User: The target is the minor tail protein from Phyllobacteriaceae.

Target sequence: MLIREQVRTLLAAAAPPGWNVQKGNGRALPEPSVCPCIVVAIPNESVSRGAQRKRREPRLTVSAFIAETVGGDDQCDDASIWIEAALDADPTLGGVCQDCTHVESSVTPYPGGERPIWELSLTYHLRVS

Starting binder: SREEKKEALIETARGLVEAGLSIENALSVLNAIFPRIYKASPEELEEVREEIMAEIERLKAQQ

Predicted complex (target, then binder):
């Protein structure tokens, strides 16, 4: 899908060194060895009828996974800064949508193992046409 | 080092412009992440802006 690929391109350009932007849209927890990483997904979209064409409002989810024993929540805060900066600067995402608005953030720890994983999840509401 | 930071900032801005952002929007991204992620000064950001503008001018002249 064009939107997911464009978001991956923008985030790859903005990412600090060492970040991996994944090409898949899987929901499985990544292995700590590939962290820090980004997963971009569009889990759903709203479709309604407009006067001349369908209106599509996808829901974009950007997940940052960080494998840190100490300070994972602080690293999630840092990731939120650069991810939001990259996506908020141009609400058209370089021309692939009409609008892109941040609507939700969450941080979820996944304890266990030698390196626990933290997930920062950013949700955006898109308007395509 | 200062030179490594400057190179990283230029590469970031160039990548964003290549992805379709305006120069101003690409610099807005750098301004948002600059002091926290790269720990650089406003003077360093202005130098990066000048070099990106010069690079774009050079590319236009080649076409």
């Amino acid at each position: 899908m064009l939107i997911r690929e464009q978001v991956r391109t923008l985030l790859a350009a903005a990412a600090p060194p060492g970040w991996n932007v994944q090409k898949g849209n899987g929901r499985a927890l990544p292995e700590p060895s590939v962290c820090p990483c980004i997963v971009v997904a569009i889990p759903n979209e709203s479709v309604s009828r407009g006067a001349q064409r369908k209106r599509r409002e996808p829901r974009l989810t950007v997940s940052a996974f960080i494998a840190e024993t100490v300070g994972g929540d602080d690293q999630c805060d840092d990731a939120s800064i650069w991810i939001e900066a990259a996506l908020d600067a141009d609400p058209t995402l370089g021309g692939v949508c009409q609008d892109c608005t941040h609507v939700e953030s969450s941080v979820t720890p996944y304890p266990g193992g030698e390196r626990p994983i933290w997930e920062l999840s950013l949700t955006y509401h898109l308007r395509v046409s | 080092s200062r030179e490594e930071k400057k190179e990283a900032l230029i590469e970031t801005a160039r990548g964003l412009v290549e992805a379709g952002l305006s120069i101003e929007n690409a610099l807005s991204v750098l301004n948002a992440i600059f002091p926290r992620i790269y720990k650089a000064s406003p003077e360093e950001l202005e130098e990066v802006r000048e070099e990106i503008m010069a690079e774009i001018e050079r590319l236009k002249a080649q076409q």

Reply: All structures and all gains or losses in binding described here are computed predictions, with no measurement to confirm them.

User: What does L16Y/L21R do to the starting binder?

Reply: Computed binding goes down sharply. Binder L16, in helix 1, rests against target A13, and L21, in the following loop, against target L10 and D90. The variant cannot be placed reliably on the target. Added bulk or charge may disrupt this largely nonpolar patch, but the two effects cannot be separated. The starting binder remains the working design.

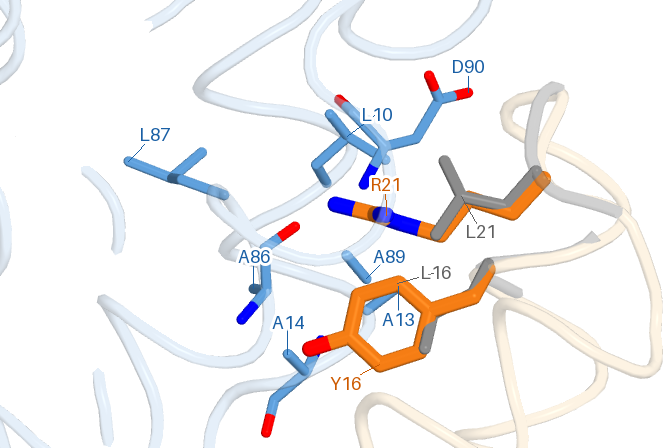
L16Y/L21R laid onto the earlier pose near target L10, A13 and D90, with old side chains gray, new ones orange and target residues blue. Throughout, dashed lines are the polar contacts of just the one model drawn; the text counts only contacts that most of the models share.

User: How does T12Y/A32G/I33F fare?

Reply: It scores far below the working design. Binder T12 in helix 1 and A32 in helix 2 only graze the target, while I33 lies against target I81 and W82. No dependable binding arrangement emerges for the variant. The rings might crowd the interface, and glycine might loosen the helix.

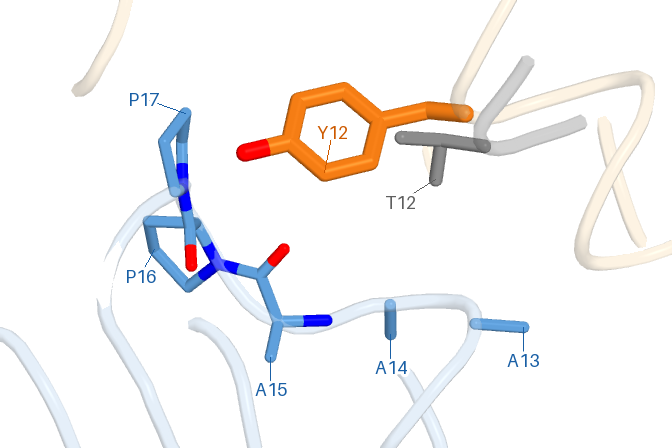
T12Y beside target A13, A14 and P17.

User: What about F34W, in helix 2?

Reply: It is predicted to be tolerated, with essentially unchanged binding. Neither ring keeps in contact with the target, which probably explains the indifference. The working design retains F34.

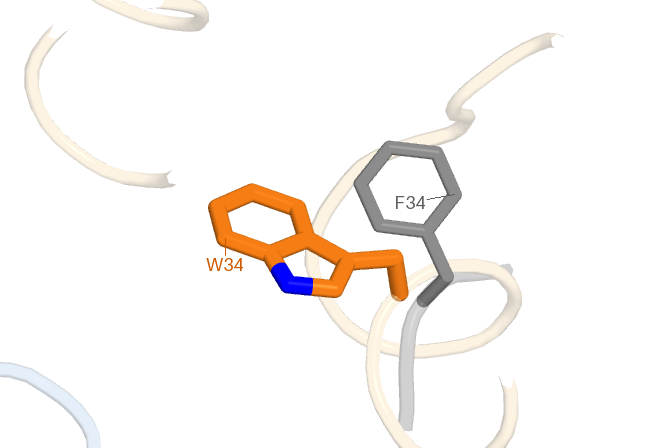
F34W, with no target residue near enough to draw.

User: And L21W?

Reply: The modelled interaction gets much weaker. Leucine fits against target L10 and D90, whereas tryptophan leaves the binder without a reliable placement. Its double ring may be too large for this spot.

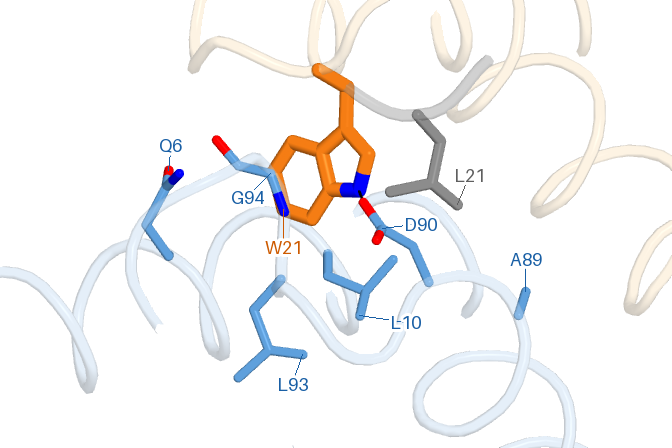
L21W near target Q6, L10 and D90.

User: What happens with A32I?

Reply: Computed binding goes up, and this variant becomes the working design. Alanine in helix 2 only brushes target I81 and A85, while isoleucine settles against A85. The longer hydrophobic side chain probably fills space left above that small target residue.

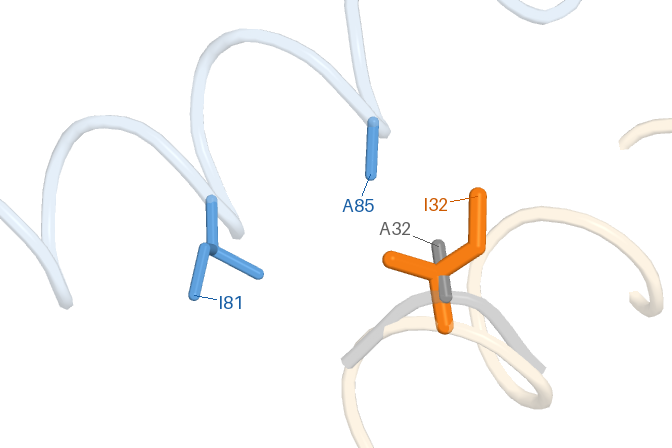
A32I facing target I81 and A85.

User: How does L21A compare?

Reply: It is a far poorer predicted binder. The loop's contacts with target L10 and D90 disappear, and alanine makes no lasting ones in their place. Since tryptophan also fares badly, the position seems to need enough reach without excess bulk.

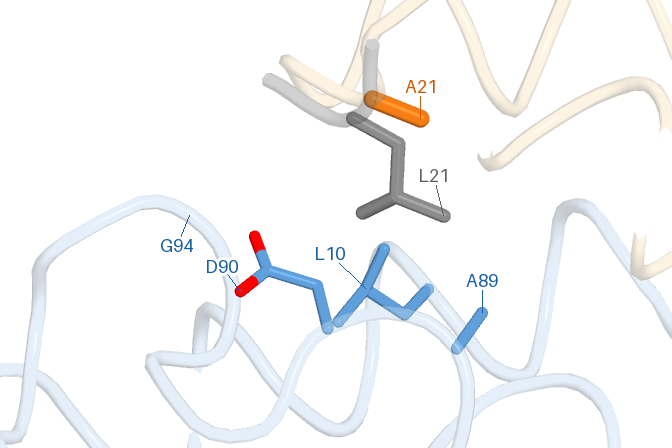
L21A near target L10 and D90.

User: What comes of I32V/Y38V, both in helix 2?

Reply: The variant scores below the working design. Binder V32 still meets target A85, but V38 loses the contact that tyrosine makes with target P17. The hydrogen bond from binder T12 to the target A13 backbone also goes. Aromatic rings pair well with proline, so losing Y38 may matter, though neither replacement is isolated.

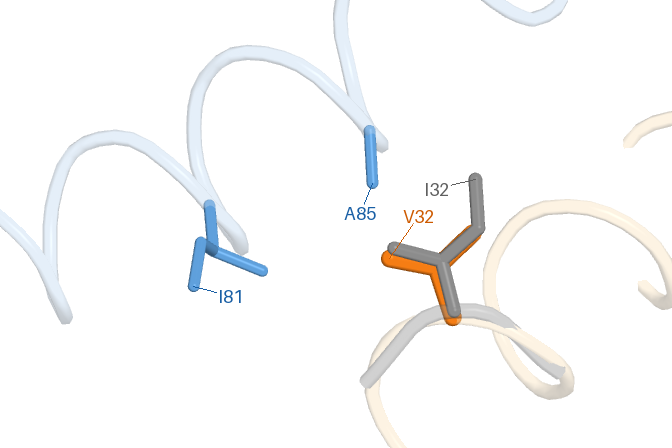
I32V beside target I81 and A85.

User: And G15V/A19Q, in helix 1?

Reply: The pair is predicted to be very damaging. Valine presses on target A13, which glycine hardly reaches. Glutamine keeps the backbone hydrogen bond to target Q6 and the contact with target L10, and adds target T9, while binder I33 gains target A14. These added contacts do not explain the decline.

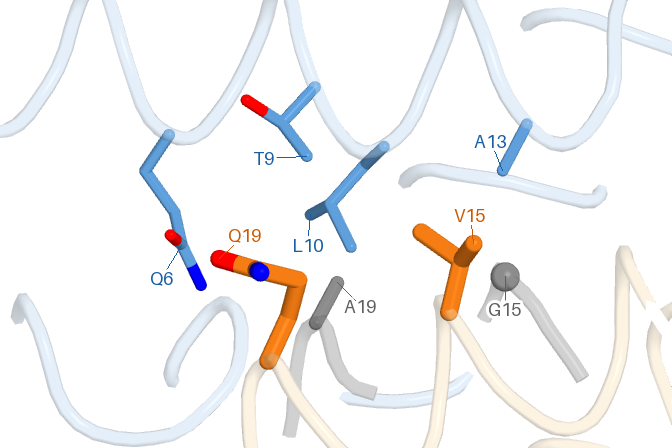
G15V/A19Q along target Q6, T9, L10 and A13.

User: What does T12V do?

Reply: Computed binding stays about level. Threonine hydrogen-bonds to the backbone of target A13, and the similarly shaped valine makes a nonpolar contact with that residue. One interaction seems to compensate for the other. T12 stays.

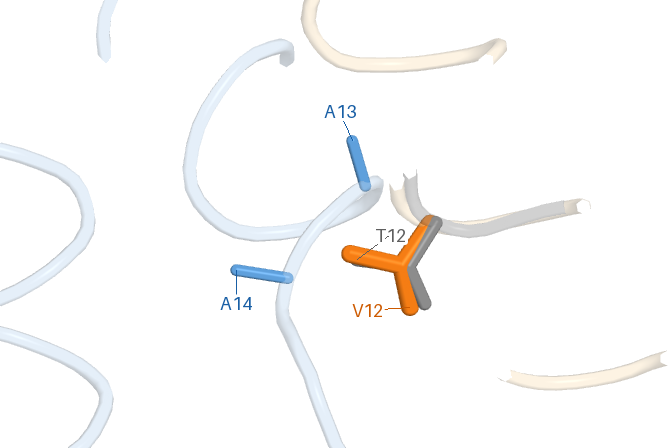
T12V next to target A13 and A14.

User: How about A19M?

Reply: It scores far below the working design. Binder A19 sits against target L10, close enough for a backbone hydrogen bond to target Q6. With methionine, no trustworthy complex is predicted, suggesting that this close approach leaves little room for a long side chain.

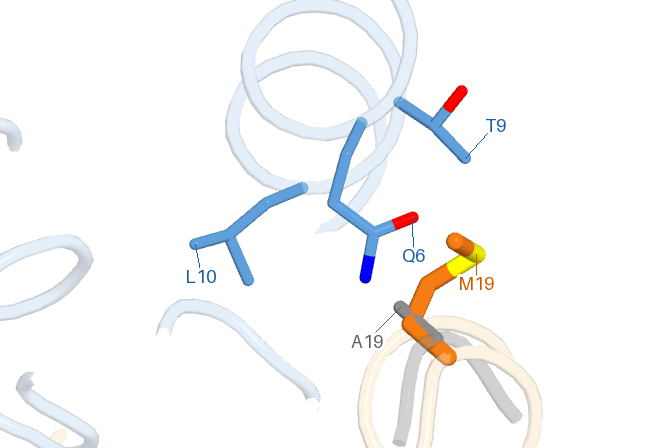
A19M near target Q6, T9 and L10.

User: What is the result for T12E/L16Y/L21D?

Reply: The modelled interaction becomes far weaker. Binder T12 and L16 normally engage target A13, and binder L21 meets target L10 and D90, but the variant's placement is uncertain. Aspartate could be repelled by target D90, although any of the three replacements may contribute.

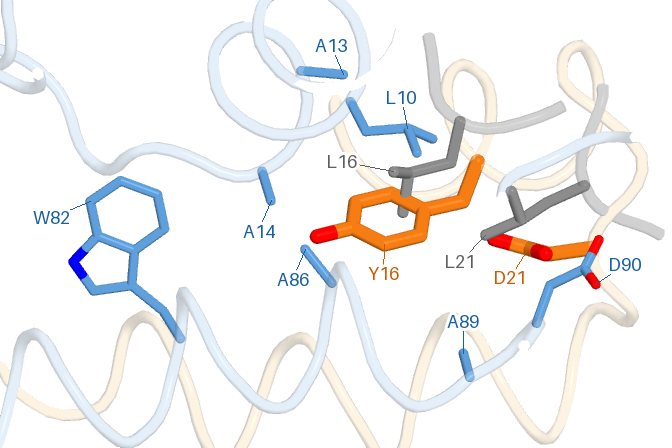
L16Y and L21D laid onto the earlier pose near target L10, A13 and D90.

User: And A19N/I32F/R36M?

Reply: This is a much poorer predicted binder. It alters the residue bonded to target Q6, enlarges the one on target A85, and removes the helix 2 arginine that touches target I81 and forms a salt bridge with target D78. Methionine cannot supply that charge pairing, but without a reliable complex the cause remains open.

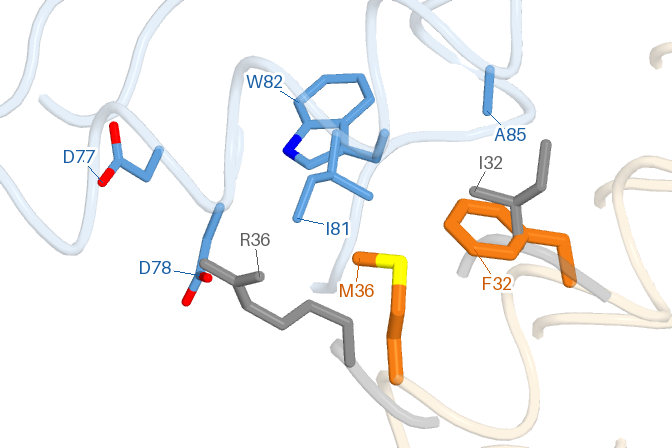
I32F and R36M laid onto the earlier pose near target D78, I81 and A85.

User: How does E7Q/I33L/F34W do?

Reply: It scores above the working design and takes its place. Binder L33 lies against target W82, as isoleucine does, while positions 7, in helix 1, and 34 have no stable target contact before or after. Elsewhere, binder T12 gains packing against target A13 and binder L16 reaches target L10, while binder A19 and V29 lose target L10 and A86, respectively. Leucine's different branching may reseat the helices, but the gain can only be assigned to the set.

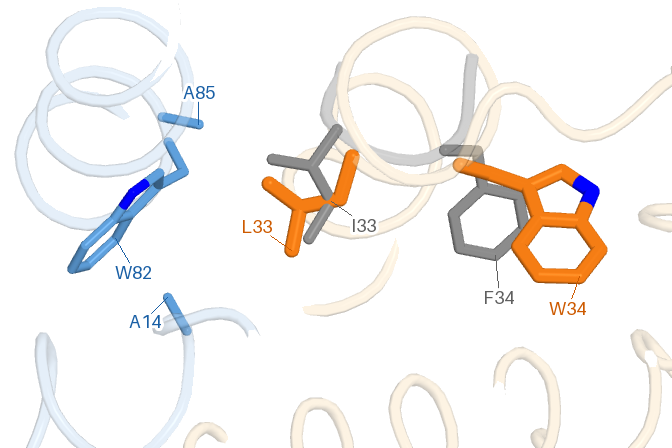
I33L and F34W with target A14, W82 and A85.

User: What about G15D/V29L?

Reply: Computed binding drops steeply. Aspartate, like glycine, scarcely meets target A13. In helix 2, leucine extends valine's contact with target A85 to A86 and A89. Despite some other new contacts, binder T12 loses its hydrogen bond and packing with target A13, and binder L16 loses target L10. The larger side chains may shift helix 1 out of position.

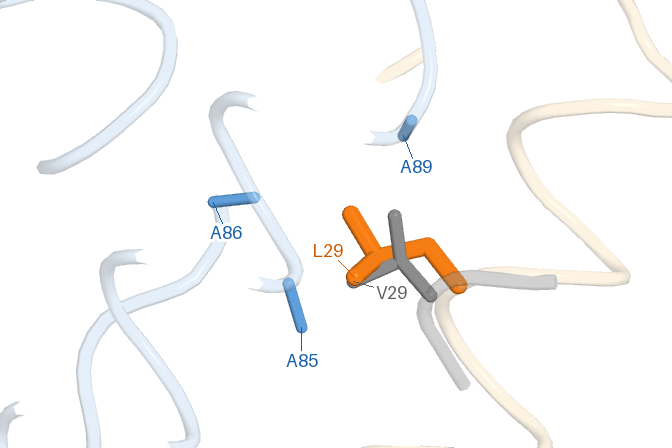
V29L facing target A85, A86 and A89.

User: What happens with I32A/L33I/R36K?

Reply: The modelled interaction gets weaker. Binder position 32 returns to skimming target I81 and A85, position 33 keeps target W82, and lysine loses arginine's contact with target I81. Binder T12 and L16 also lose packing, while L21 and V29 gain some. The result fits the earlier benefit of I32, though the other replacements may share in it.

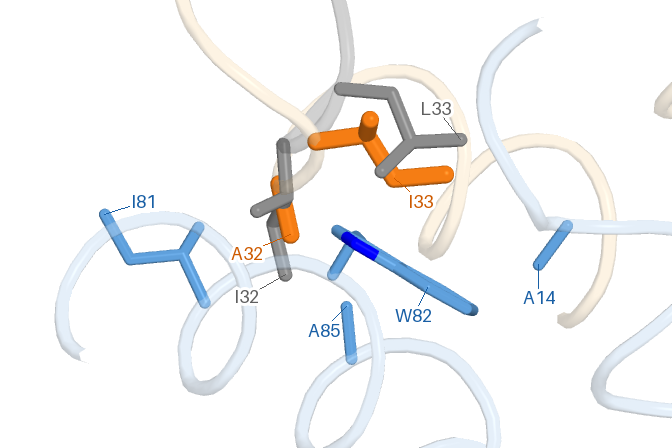
I32A and L33I near target I81, W82 and A85.

User: And I37V, in helix 2?

Reply: It is predicted to be tolerated, scoring about the same. Isoleucine touches target P16, D78, I81 and W82, whereas the shorter valine keeps only P16. The extra contacts apparently add little. I37 is retained.

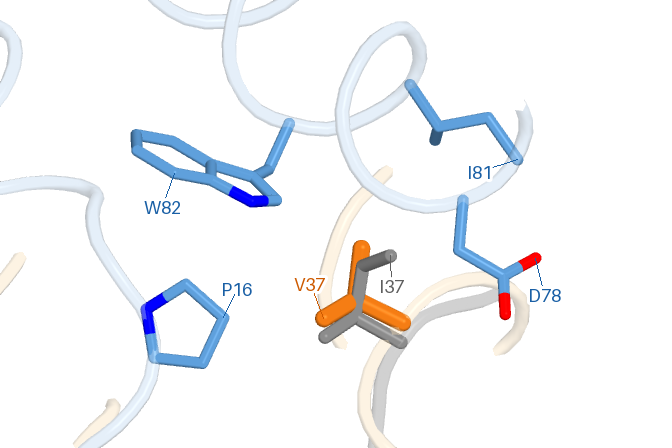
I37V among target P16, D78, I81 and W82.

User: How does A19L/S28Y/V29M fare?

Reply: It is predicted to be severely damaging. Binder A19 bonds to target Q6, and in helix 2, S28 grazes target A89 while V29 rests on target A85. Enlarging all three leaves no convincing docked arrangement. Crowding is plausible, as in the other variants that enlarge position 19 or 29.

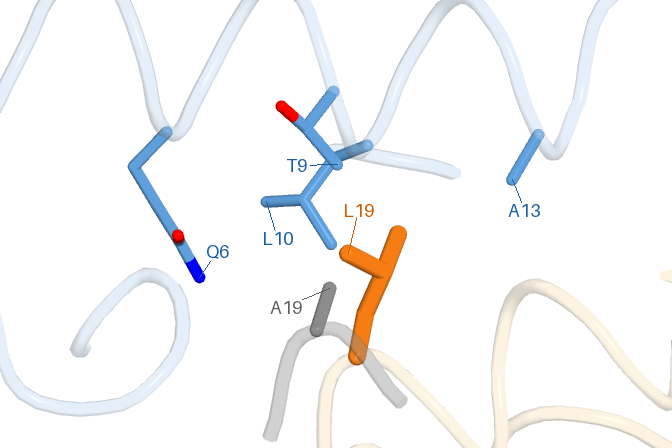
A19L near target Q6, T9, L10 and A13.

User: What does R14K/A40G do?

Reply: The pair is predicted to be advantageous and joins the working design. Neither binder position 14, in helix 1, nor 40, in a loop, contacts the target steadily before or after. Binder A8 does gain a contact with target P17. A small backbone adjustment might be responsible, but the contacts offer no direct explanation.

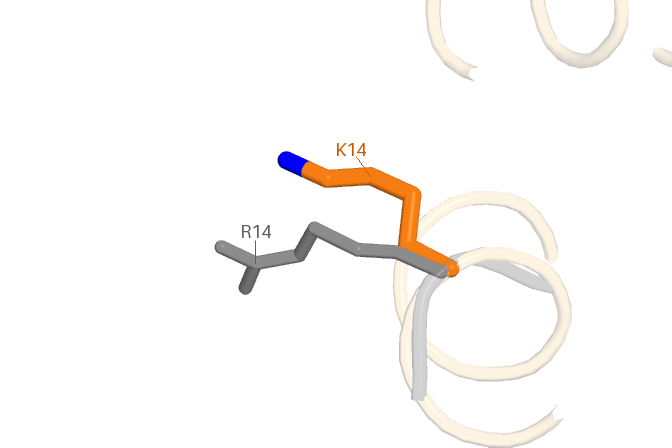
R14K, with no target residue within drawing range.

User: What about L16Y alone?

Reply: Computed binding goes down a long way. Leucine spans target L10 and A13, whereas tyrosine lies on target A13 and A14. Binder L21 picks up target L10, but binder A8 and Y38 both lose target P17. The ring probably displaces the binder from that target loop, and may contribute to the poor results of both earlier variants containing it. L16 stays.

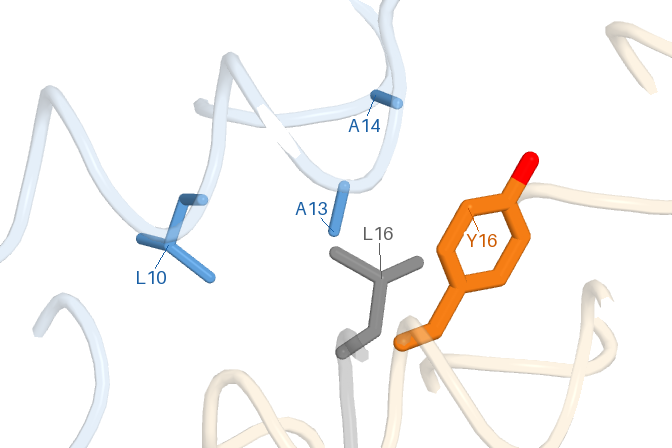
L16Y beside target L10, A13 and A14.

User: Which design comes out best overall?

Reply: The one carrying E7Q/R14K/A32I/I33L/F34W/A40G. It is a far better predicted binder than the start, and its interface is modelled with confidence.

Final sequence: SREEKKQALIETAKGLVEAGLSIENALSVLNILWPRIYKGSPEELEEVREEIMAEIERLKAQQ

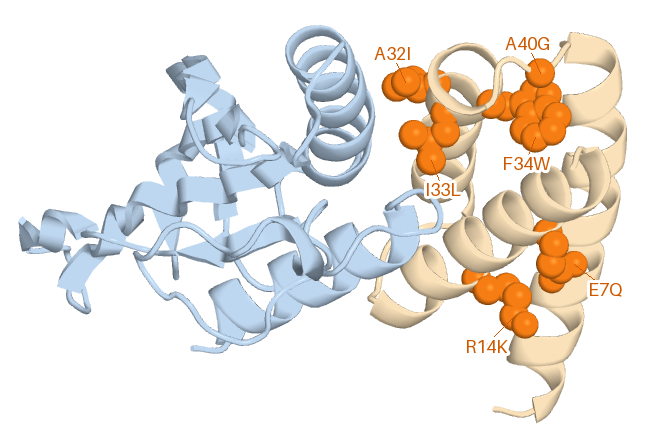
The whole final complex, with the target pale blue, the binder pale orange and side chains that differ from the start as orange spheres.

User: What does this target want from a binder?

Reply: The predictions favor medium-sized aliphatic side chains fitted closely to the target's alanine-rich helices. Binder L16 covers target L10 and A13, binder L21 meets target D90, binder V29 and I32 share target A85, and binder L33 lies on target W82. Single replacements give the clearest support for leucine at 16 and 21, isoleucine over alanine at 32, and a small residue at 19.

Around this core, binder T12 and N25 hydrogen-bond to the backbones of target A13 and A89, and binder A19 makes a backbone hydrogen bond to target Q6. Binder R36 leans on target I81, and binder A8 and Y38 meet target P17. Valine is tolerated at binder position 12 or 37.

The predictions argue against tyrosine at binder position 16, a long side chain at 19, and either a tiny or a very bulky one at 21. Charge at 21 and extra bulk at 15 or 29 also look unfavorable, though that evidence comes only from combined replacements. Added contacts can accompany weaker computed binding, so the favored side chains are those that fill a gap while leaving both helices seated.